Researcher: The target is a DUF3775 domain-containing protein from Thiohalomonas denitrificans, possibly a single domain of it: MIELNPDIVRAVIERAREFQAQDSVVFPDEQTIPSDDAEWAMQVVAGHDEDTVLEEGRTLIDDLEPDQQVTLMALMWVGRGDFAPEEWEEALEQGRDLYADNTADILFSTPMVSDYLEEGLAALGYQE

The starting binder is a nanobody, numbered sequentially rather than by an antibody scheme: EVQLVESGGGLVQAGGSLRLSCVASGIIFLNGAMAWYRQPPGNERDWVATISRGSTVYADSVKGRFTVSRDNAKNTLYLQMNSLEPEDTATYYCWDNDRPIWGQGTLVTVSS

Co-folded model of the target and the binder:
């Protein structure tokens, strides 16, 4: 049983999916990984409407209580297969050890995070 | 097996600088979210900084003094620490969300 309303998780899923679908924004060279993230970020087109989607998703996550943010991280890890569903308490313990003001940044920078969150909900018995 | 190995720790005088490195071994260049944490002696682990694609964020206590960066060609995460204070004394760990895994830590001691 997760201590976070699944509808909140689904809202995060929608925000992450919207943000990551905008990754269709043209990158100068998708086959070449830049030497550092700051250089890569400066190649992204400034002023794109993705900033609004990102801000809404960031606010949604940042307004959650710390235990709820931990739950999101644990759901992603279970959905990605880093922990089995029966290892849910272990995933929560790792999330508590890691918890900081960086949950939204980690989630939105994780490729396929929306799918992992959906899989995590399903693995724990939530399929809506 | 993938491992994260921190290095660059040591003894430094207050006001000094150190650069920590975290090298990923095994298979993969680092392209997801990574972070630095530190554990002061006898205290809980504290977050220091996070780097992801497109952003870097810092804890307030280190902002302006520490800089996180990443060299994907070398599979290396860096933490440049300037204007070090005795309160920065801790074991510093890197963490990678892609597996997720922790490094073994490197000790930084800042003397007054």
């Amino acid at each position: 049983m997760i201590e976070l309303n699944p509808d909140i998780v689904r809202a995060v899923i929608e925000r992450a999916r919207e943000f990551q679908a905008q990754d269709s924004v043209v990158f100068p060279d998708e086959q070449t990984i830049p030497s550092d993230d700051a250089e890569w970020a400066m190649q992204v087109v400034a002023g794109h409407d993705e900033d609004t989607v990102l801000e809404e998703g960031r606010t949604l996550i940042d307004d959650l209580e710390p235990d709820q943010q931990v739950t999101l991280m644990a759901l992603m890890w279970v959905g990605r297969g880093d922990f089995a569903p029966e290892e849910w308490e272990e995933a929560l313990e790792q999330g508590r050890d890691l918890y900081a003001d960086n949950t939204a940044d980690i989630l939105f920078s994780t490729p396929m995070v929306s799918d992992y969150l959906e899989e995590g909900l399903a693995a724990l018995g939530y399929q809506e | 097996e993938v491992q994260l190995v921190e290095s660059g720790g040591g003894l430094v005088q207050a006001g000094g600088s150190l650069r920590l490195s975290c090298v990923a071994s095994g298979i993969i260049f680092l392209n997801g979210a990574m972070a630095w944490y530190r554990q002061p002696p006898g205290n809980e682990r504290d977050w220091v900084a996070t780097i992801s694609r497109g952003s870097t964020v810092y804890a307030d206590s280190v902002k302006g003094r520490f800089t996180v960066s990443r060299d994907n060609a070398k599979n290396t995460l860096y933490l440049q620490m300037n204007s070090l204070e005795p309160e920065d004394t801790a074991t510093y760990y890197c963490w990678d969300n892609d597996r997720p895994i922790w490094g073994q830590g490197t000790l930084v001691t800042v003397s007054s």

How does it sit on the target?

Modeller: It has no reliable placement, so its contacts are unknown. Every structure and binding outcome here is computed, not measured.

Researcher: The first candidate has glutamine in place of Asp98, in the binder's CDR3. What happens?

Modeller: Removing that charge is predicted to weaken binding. The placement stays uncertain, leaving no contacts to explain why.

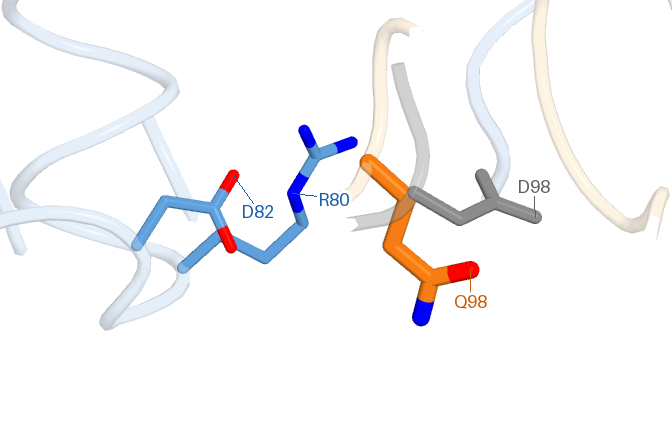
Glutamine in place of Asp98 near target Arg80 and Asp82, with the old side chain gray, the new orange and target residues blue. Each close-up shows one of several predicted models, with close polar atoms joined by dashes; the discussion ignores those that don't recur across predictions.

Researcher: And tyrosine in place of Asn97, next door?

Modeller: It is inferior by the score, again without a settled pose. The starting design remains the parent.

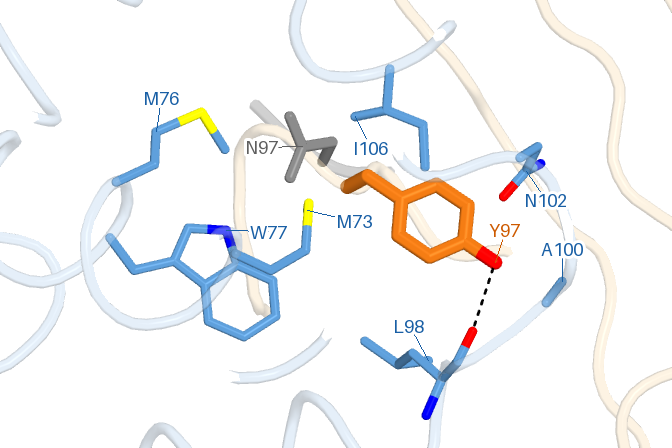
Tyrosine in place of Asn97, with target Trp77, Leu98 and Ile106.

Researcher: What about phenylalanine in place of Asn31, threonine in place of Ser52, glutamate in place of Asp98 and leucine in place of Pro100?

Modeller: Together these mutations, spanning all three CDRs, are predicted to be deleterious. No dependable interface emerges.

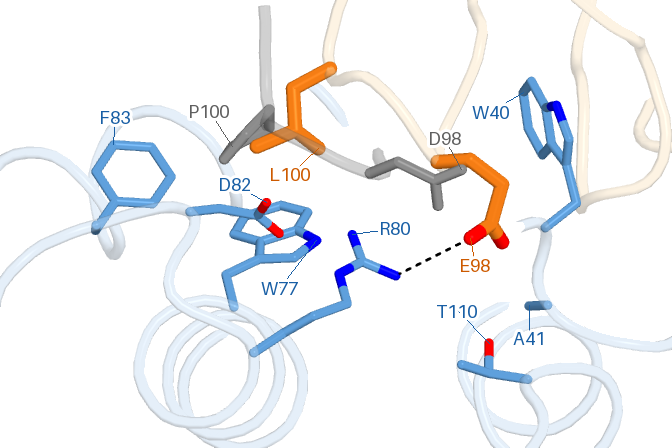
Leucine in place of Pro100 and glutamate in place of Asp98, with target Trp77, Arg80 and Asp82.

Researcher: Next, CDR2 takes threonine in place of Ser52, valine in place of Arg53 and phenylalanine in place of Gly54, alongside tyrosine in place of Asn97.

Modeller: This candidate is predicted to strengthen binding and becomes the parent, now with a defined pose. Binder Thr52 rests against target Asp105, and Val53 against target Trp40, Val44 and Ser109. Binder Phe54 nestles among target residues including Phe19, Val45, Leu54 and Phe108, plausibly burying nonpolar surface that glycine cannot. Binder Tyr97 makes backbone hydrogen bonds with target Trp77 and Arg80 and contacts target Leu98 and Ile106. Since that tyrosine alone scores worse, the gain seems to need something in the altered CDR2.

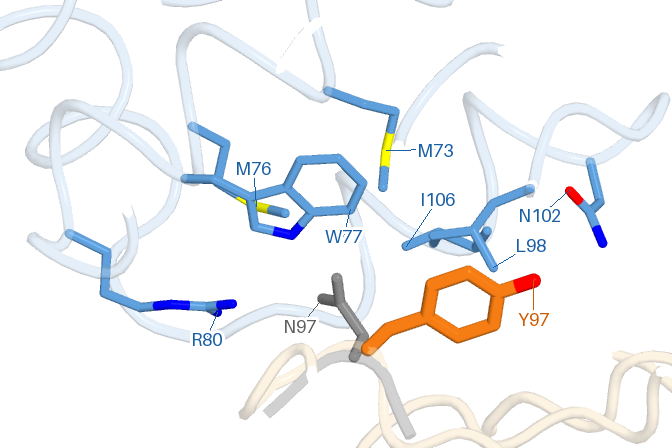
Tyrosine in place of Asn97, with target Trp77, Arg80, Leu98 and Ile106.

Researcher: Now take leucine in place of Ile28, threonine in place of Ile51, leucine in place of Thr52 and tryptophan in place of Phe54.

Modeller: In the parent, CDR1's Ile28 grazes target Glu30 and Ile33, and CDR2's Ile51 grazes target Asp37; the other two pack as just described. The set is predicted to destabilize the complex greatly, and the pose becomes uncertain. Tryptophan may be too bulky, though its effect is not isolated.

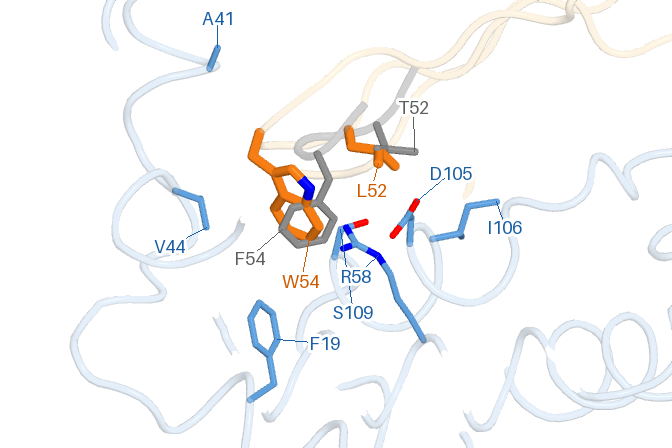
Tryptophan in place of Phe54 and leucine in place of Thr52, with target Phe19, Asp105 and Ser109.

Researcher: At the same positions, how about methionine in place of Ile28, leucine in place of Ile51, valine in place of Thr52 and leucine in place of Phe54?

Modeller: That is far inferior by the score, with no trustworthy placement. Losing the aromatic ring beside target Phe19 may contribute.

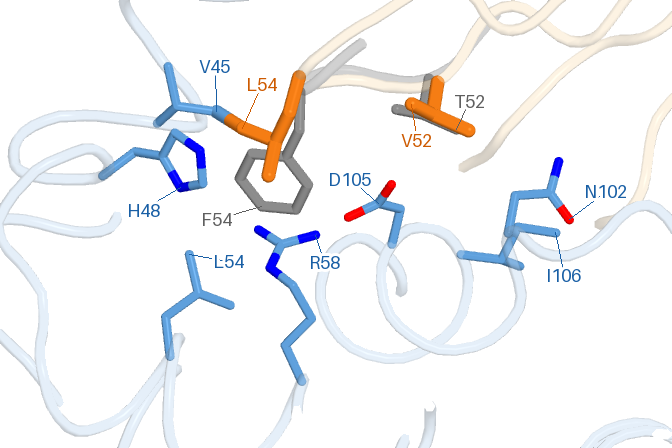
Leucine in place of Phe54 and valine in place of Thr52, with target Val45, Leu54 and Asp105.

Researcher: And valine in place of Ile28, leucine in place of Ile51, glutamate in place of Asp98 and aspartate in place of Pro100?

Modeller: Binder Asp98 has a salt bridge and a backbone hydrogen bond with target Arg80, while Pro100 lies against target Asp82. Binding is predicted to weaken sharply, and the interface is unresolved. A new carboxylate near target Asp82 could be repelled.

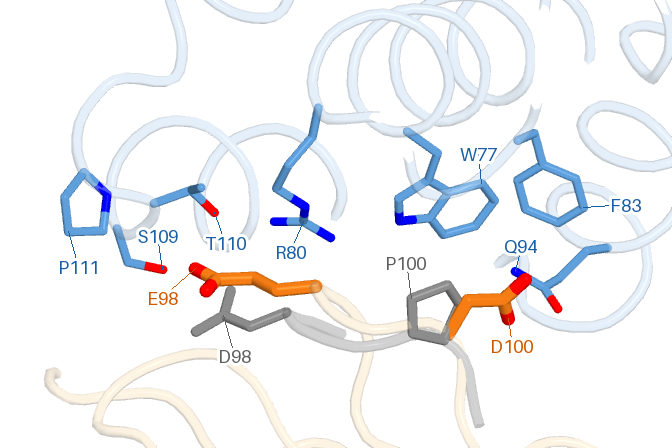
Glutamate in place of Asp98 and aspartate in place of Pro100, overlaid on the parent's pose near target Trp77 and Arg80.

Researcher: Consider tyrosine in place of both Ile28 and Ile51, isoleucine in place of Asn31 and tryptophan in place of Phe54.

Modeller: Binder Asn31 hydrogen-bonds to the backbone of target Pro28 and touches target Trp40. The combination is predicted to be strongly deleterious and has no clear pose. Added bulk or the missing amide could be responsible.

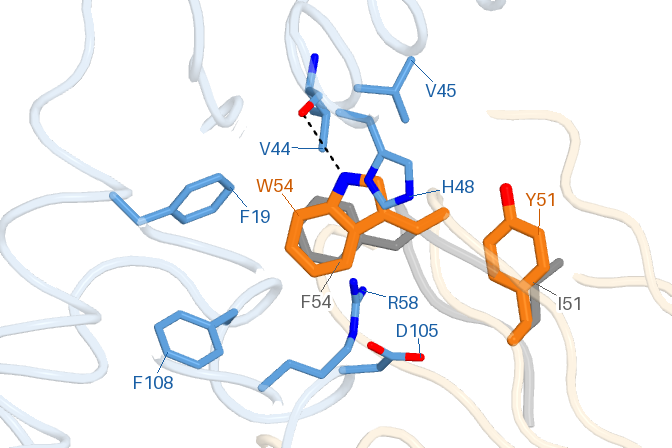
Tryptophan in place of Phe54 and tyrosine in place of Ile51, with target Phe19, His48 and Phe108.

Researcher: What of serine in place of Val53 alone, where valine meets target Trp40, Val44 and Ser109?

Modeller: It is far superior by the score and is carried forward. The pose shifts, and serine only brushes target Phe27 and Ser109. Binder Thr52 gains contact with target Ser109, while binder Ala33 leaves target Ile106 and binder Arg70 loses its salt bridge to target Asp37. These contacts do not readily explain the gain; perhaps a small polar residue lets the loop settle better.

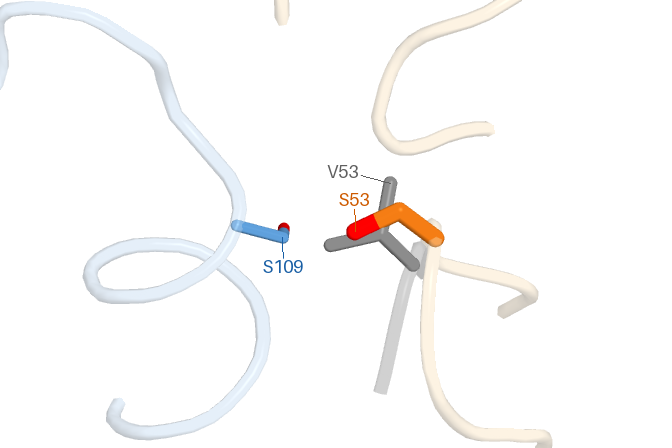
Serine in place of Val53 near target Ser109, with the old binder overlaid on the new pose.

Researcher: And leucine in place of Pro100, which leans on target Asp82?

Modeller: This is predicted to stabilize the complex substantially, making it the new parent. Leucine keeps that contact and reaches target Trp77, while binder Val57 now meets target Asp105. Hydrophobic packing against the indole is a likely reason. The earlier losing candidate with this leucine carries other mutations and lacks a defined pose to support it.

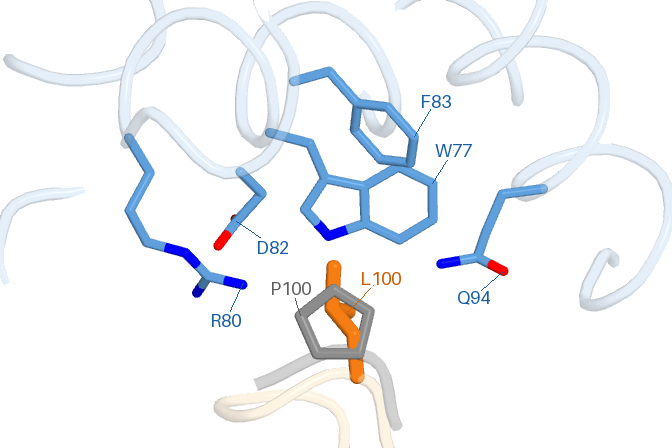
Leucine in place of Pro100, with target Trp77, Asp82 and Phe83.

Researcher: Next come serine in place of Thr50, tyrosine in place of Ile51, leucine in place of Ser53 and tyrosine in place of Asp98.

Modeller: Binder Thr50 hydrogen-bonds to target Asn102, Ile51 has no lasting contact, and Ser53 and Asp98 now only skim the target. The candidate is predicted to weaken binding markedly. In a shifted pose, binder Ser50 keeps the hydrogen bond, Leu53 meets target Val44 and Ser109, and Tyr98 meets target Thr110. However, binder Thr52 leaves target Ser109, Val57 trades target Asp105 for Asp101, and the backbone hydrogen bond with target Arg80 passes from binder Tyr97 to Tyr98. The losses may outweigh the new contacts.

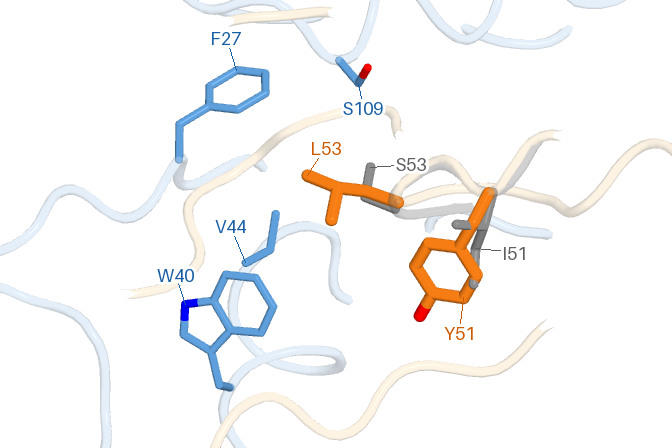
Leucine in place of Ser53 and tyrosine in place of Ile51 near target Val44 and Ser109, with the old binder overlaid on the new pose.

Researcher: What does proline in place of Tyr97 do?

Modeller: The tyrosine hydrogen-bonds to target Asn102, contacts target Ile106 and has that backbone bond with target Arg80. By the score, proline is far inferior. The pose shifts, keeping the latter two contacts, and binder Asp98 gains a salt bridge to target Arg80. The bond to target Asn102 disappears, suggesting that the phenol matters, though proline may also constrain the loop.

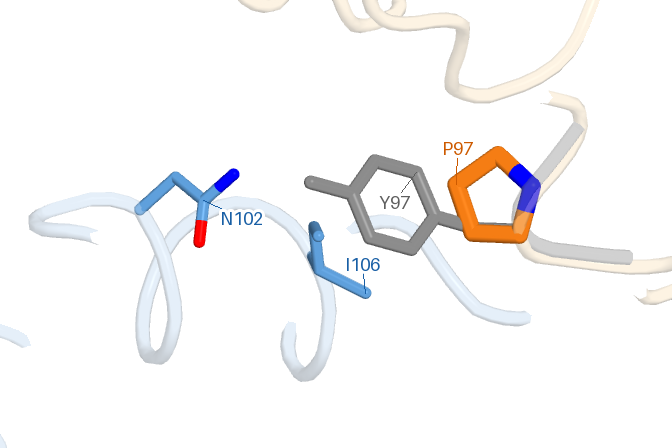
Proline in place of Tyr97, with target Asn102 and Ile106.

Researcher: How about asparagine in place of Thr52, tyrosine in place of Ser55, isoleucine in place of Tyr97 and phenylalanine in place of Leu100?

Modeller: All four touch the target, Ser55 through a hydrogen bond to target Asp105. The mutations are predicted to destabilize the complex severely. With no credible pose, the cause cannot be singled out.

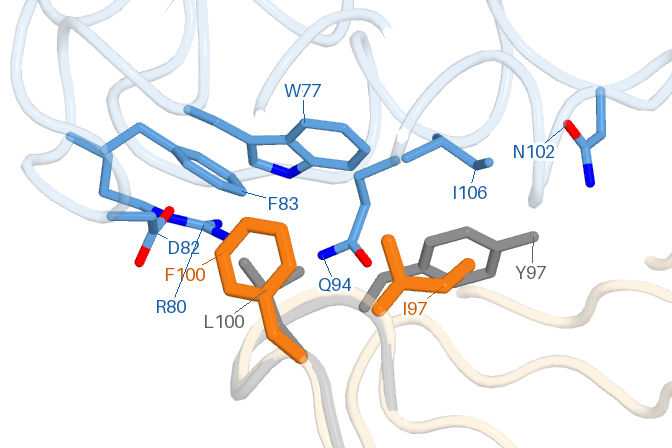
Phenylalanine in place of Leu100 and isoleucine in place of Tyr97, overlaid on the parent's pose near target Trp77, Asp82 and Asn102.

Researcher: And asparagine in place of Ala33, a CDR1 residue that just reaches target Ser109?

Modeller: It is predicted to be highly deleterious. The nanobody sits differently, with asparagine hydrogen-bonding to target Tyr116 and the backbone of target Pro111. The larger side chain may not fit the parent's arrangement, and the new bonds apparently do not compensate.

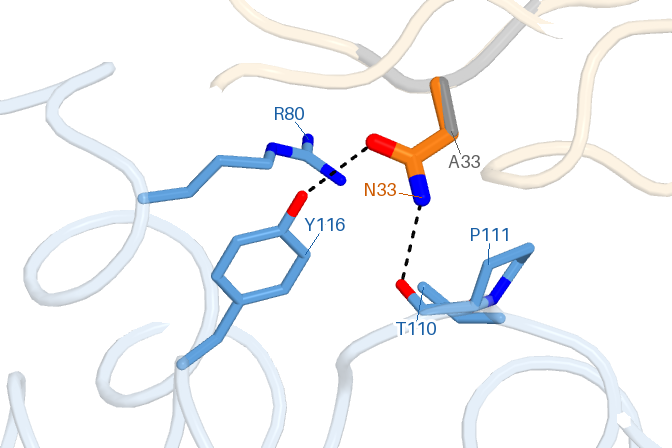
Asparagine in place of Ala33 near target Pro111 and Tyr116, with the old binder overlaid on the new pose.

Researcher: Then arginine in place of both Ser53 and Ser55, leucine in place of Phe54 and asparagine in place of Tyr97?

Modeller: The parent's Phe54 lies against target Phe19 and Ser109, while its Ser55 and Tyr97 bond to target Asp105 and Asn102. Predicted binding weakens greatly, and the placement becomes unreliable. Losing two aromatic rings or crowding CDR2 with arginines could account for it.

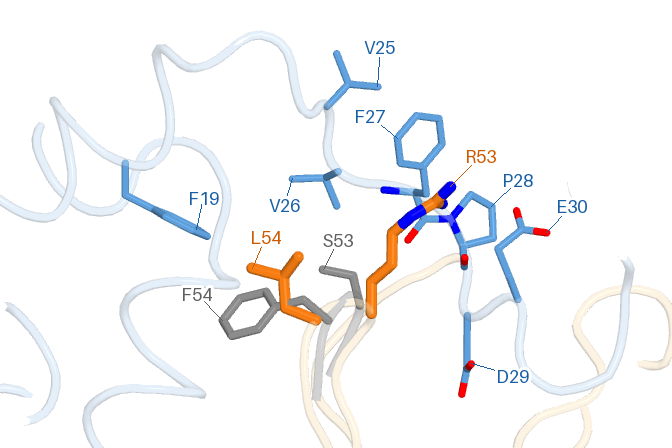
Leucine in place of Phe54 and arginine in place of Ser53, overlaid on the parent's pose near target Phe19, Val26 and Phe27.

Researcher: What about asparagine in place of Ser53, which lightly touches target Val26, Phe27 and Ser109?

Modeller: That is predicted to be about neutral, so serine stays. The pose shifts, with asparagine against target Pro28 and a backbone-to-backbone hydrogen bond to target Val45. This position seems to accept modest polar residues.

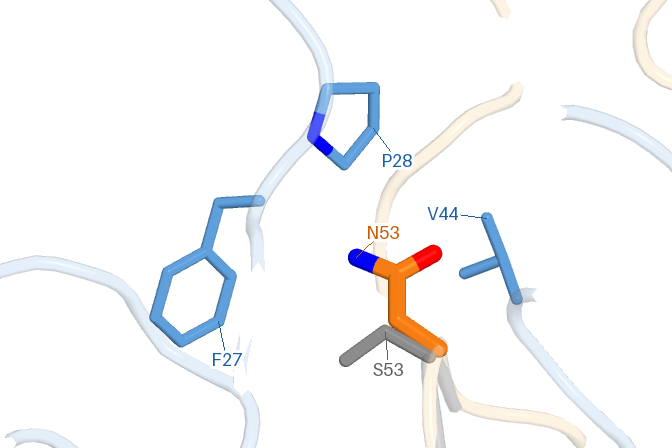
Asparagine in place of Ser53 near target Phe27, Pro28 and Val44, with the old binder overlaid on the new pose.

Researcher: Which design is best overall?

Modeller: The one carrying Thr52, Ser53, Phe54, Tyr97 and Leu100, which has a confidently modelled interface and is far superior to the start by the score: EVQLVESGGGLVQAGGSLRLSCVASGIIFLNGAMAWYRQPPGNERDWVATITSFSTVYADSVKGRFTVSRDNAKNTLYLQMNSLEPEDTATYYCWDYDRLIWGQGTLVTVSS

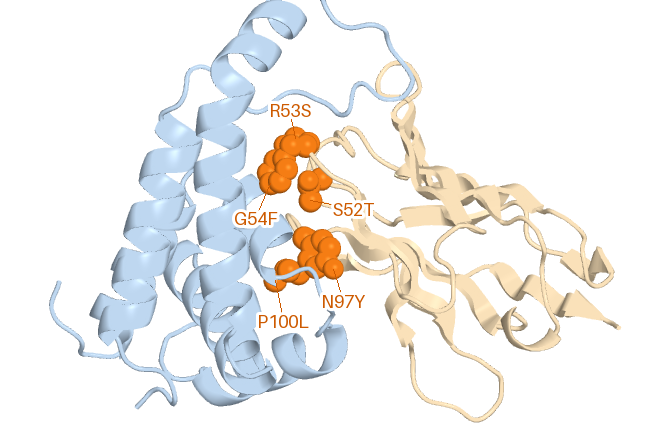
The final complex, with the target pale blue, the binder pale orange and side chains differing from the start as orange spheres.

Researcher: What does this target want from a binder?

Modeller: In CDR3, the predictions favor tyrosine at 97, bonding to target Asn102 beside target Ile106, and leucine at 100 against target Trp77. In CDR2, they favor a small polar residue at 53. Single mutations support those choices.

Binder Phe54 against target Phe19, and the small hydroxyl residues Thr50, Thr52 and Ser55 along target Asn102, Asp105 and Ser109, also look worth keeping, though that evidence comes from grouped mutations. The binder's framework contributes too: Tyr37, Trp95 at the base of CDR3 and Trp102 surround target Leu98, while Trp47 covers target Ala100 to Asn102.

The predictions disfavor proline at binder position 97, asparagine at 33, and combinations that crowd CDR2 or replace several established contacts at once.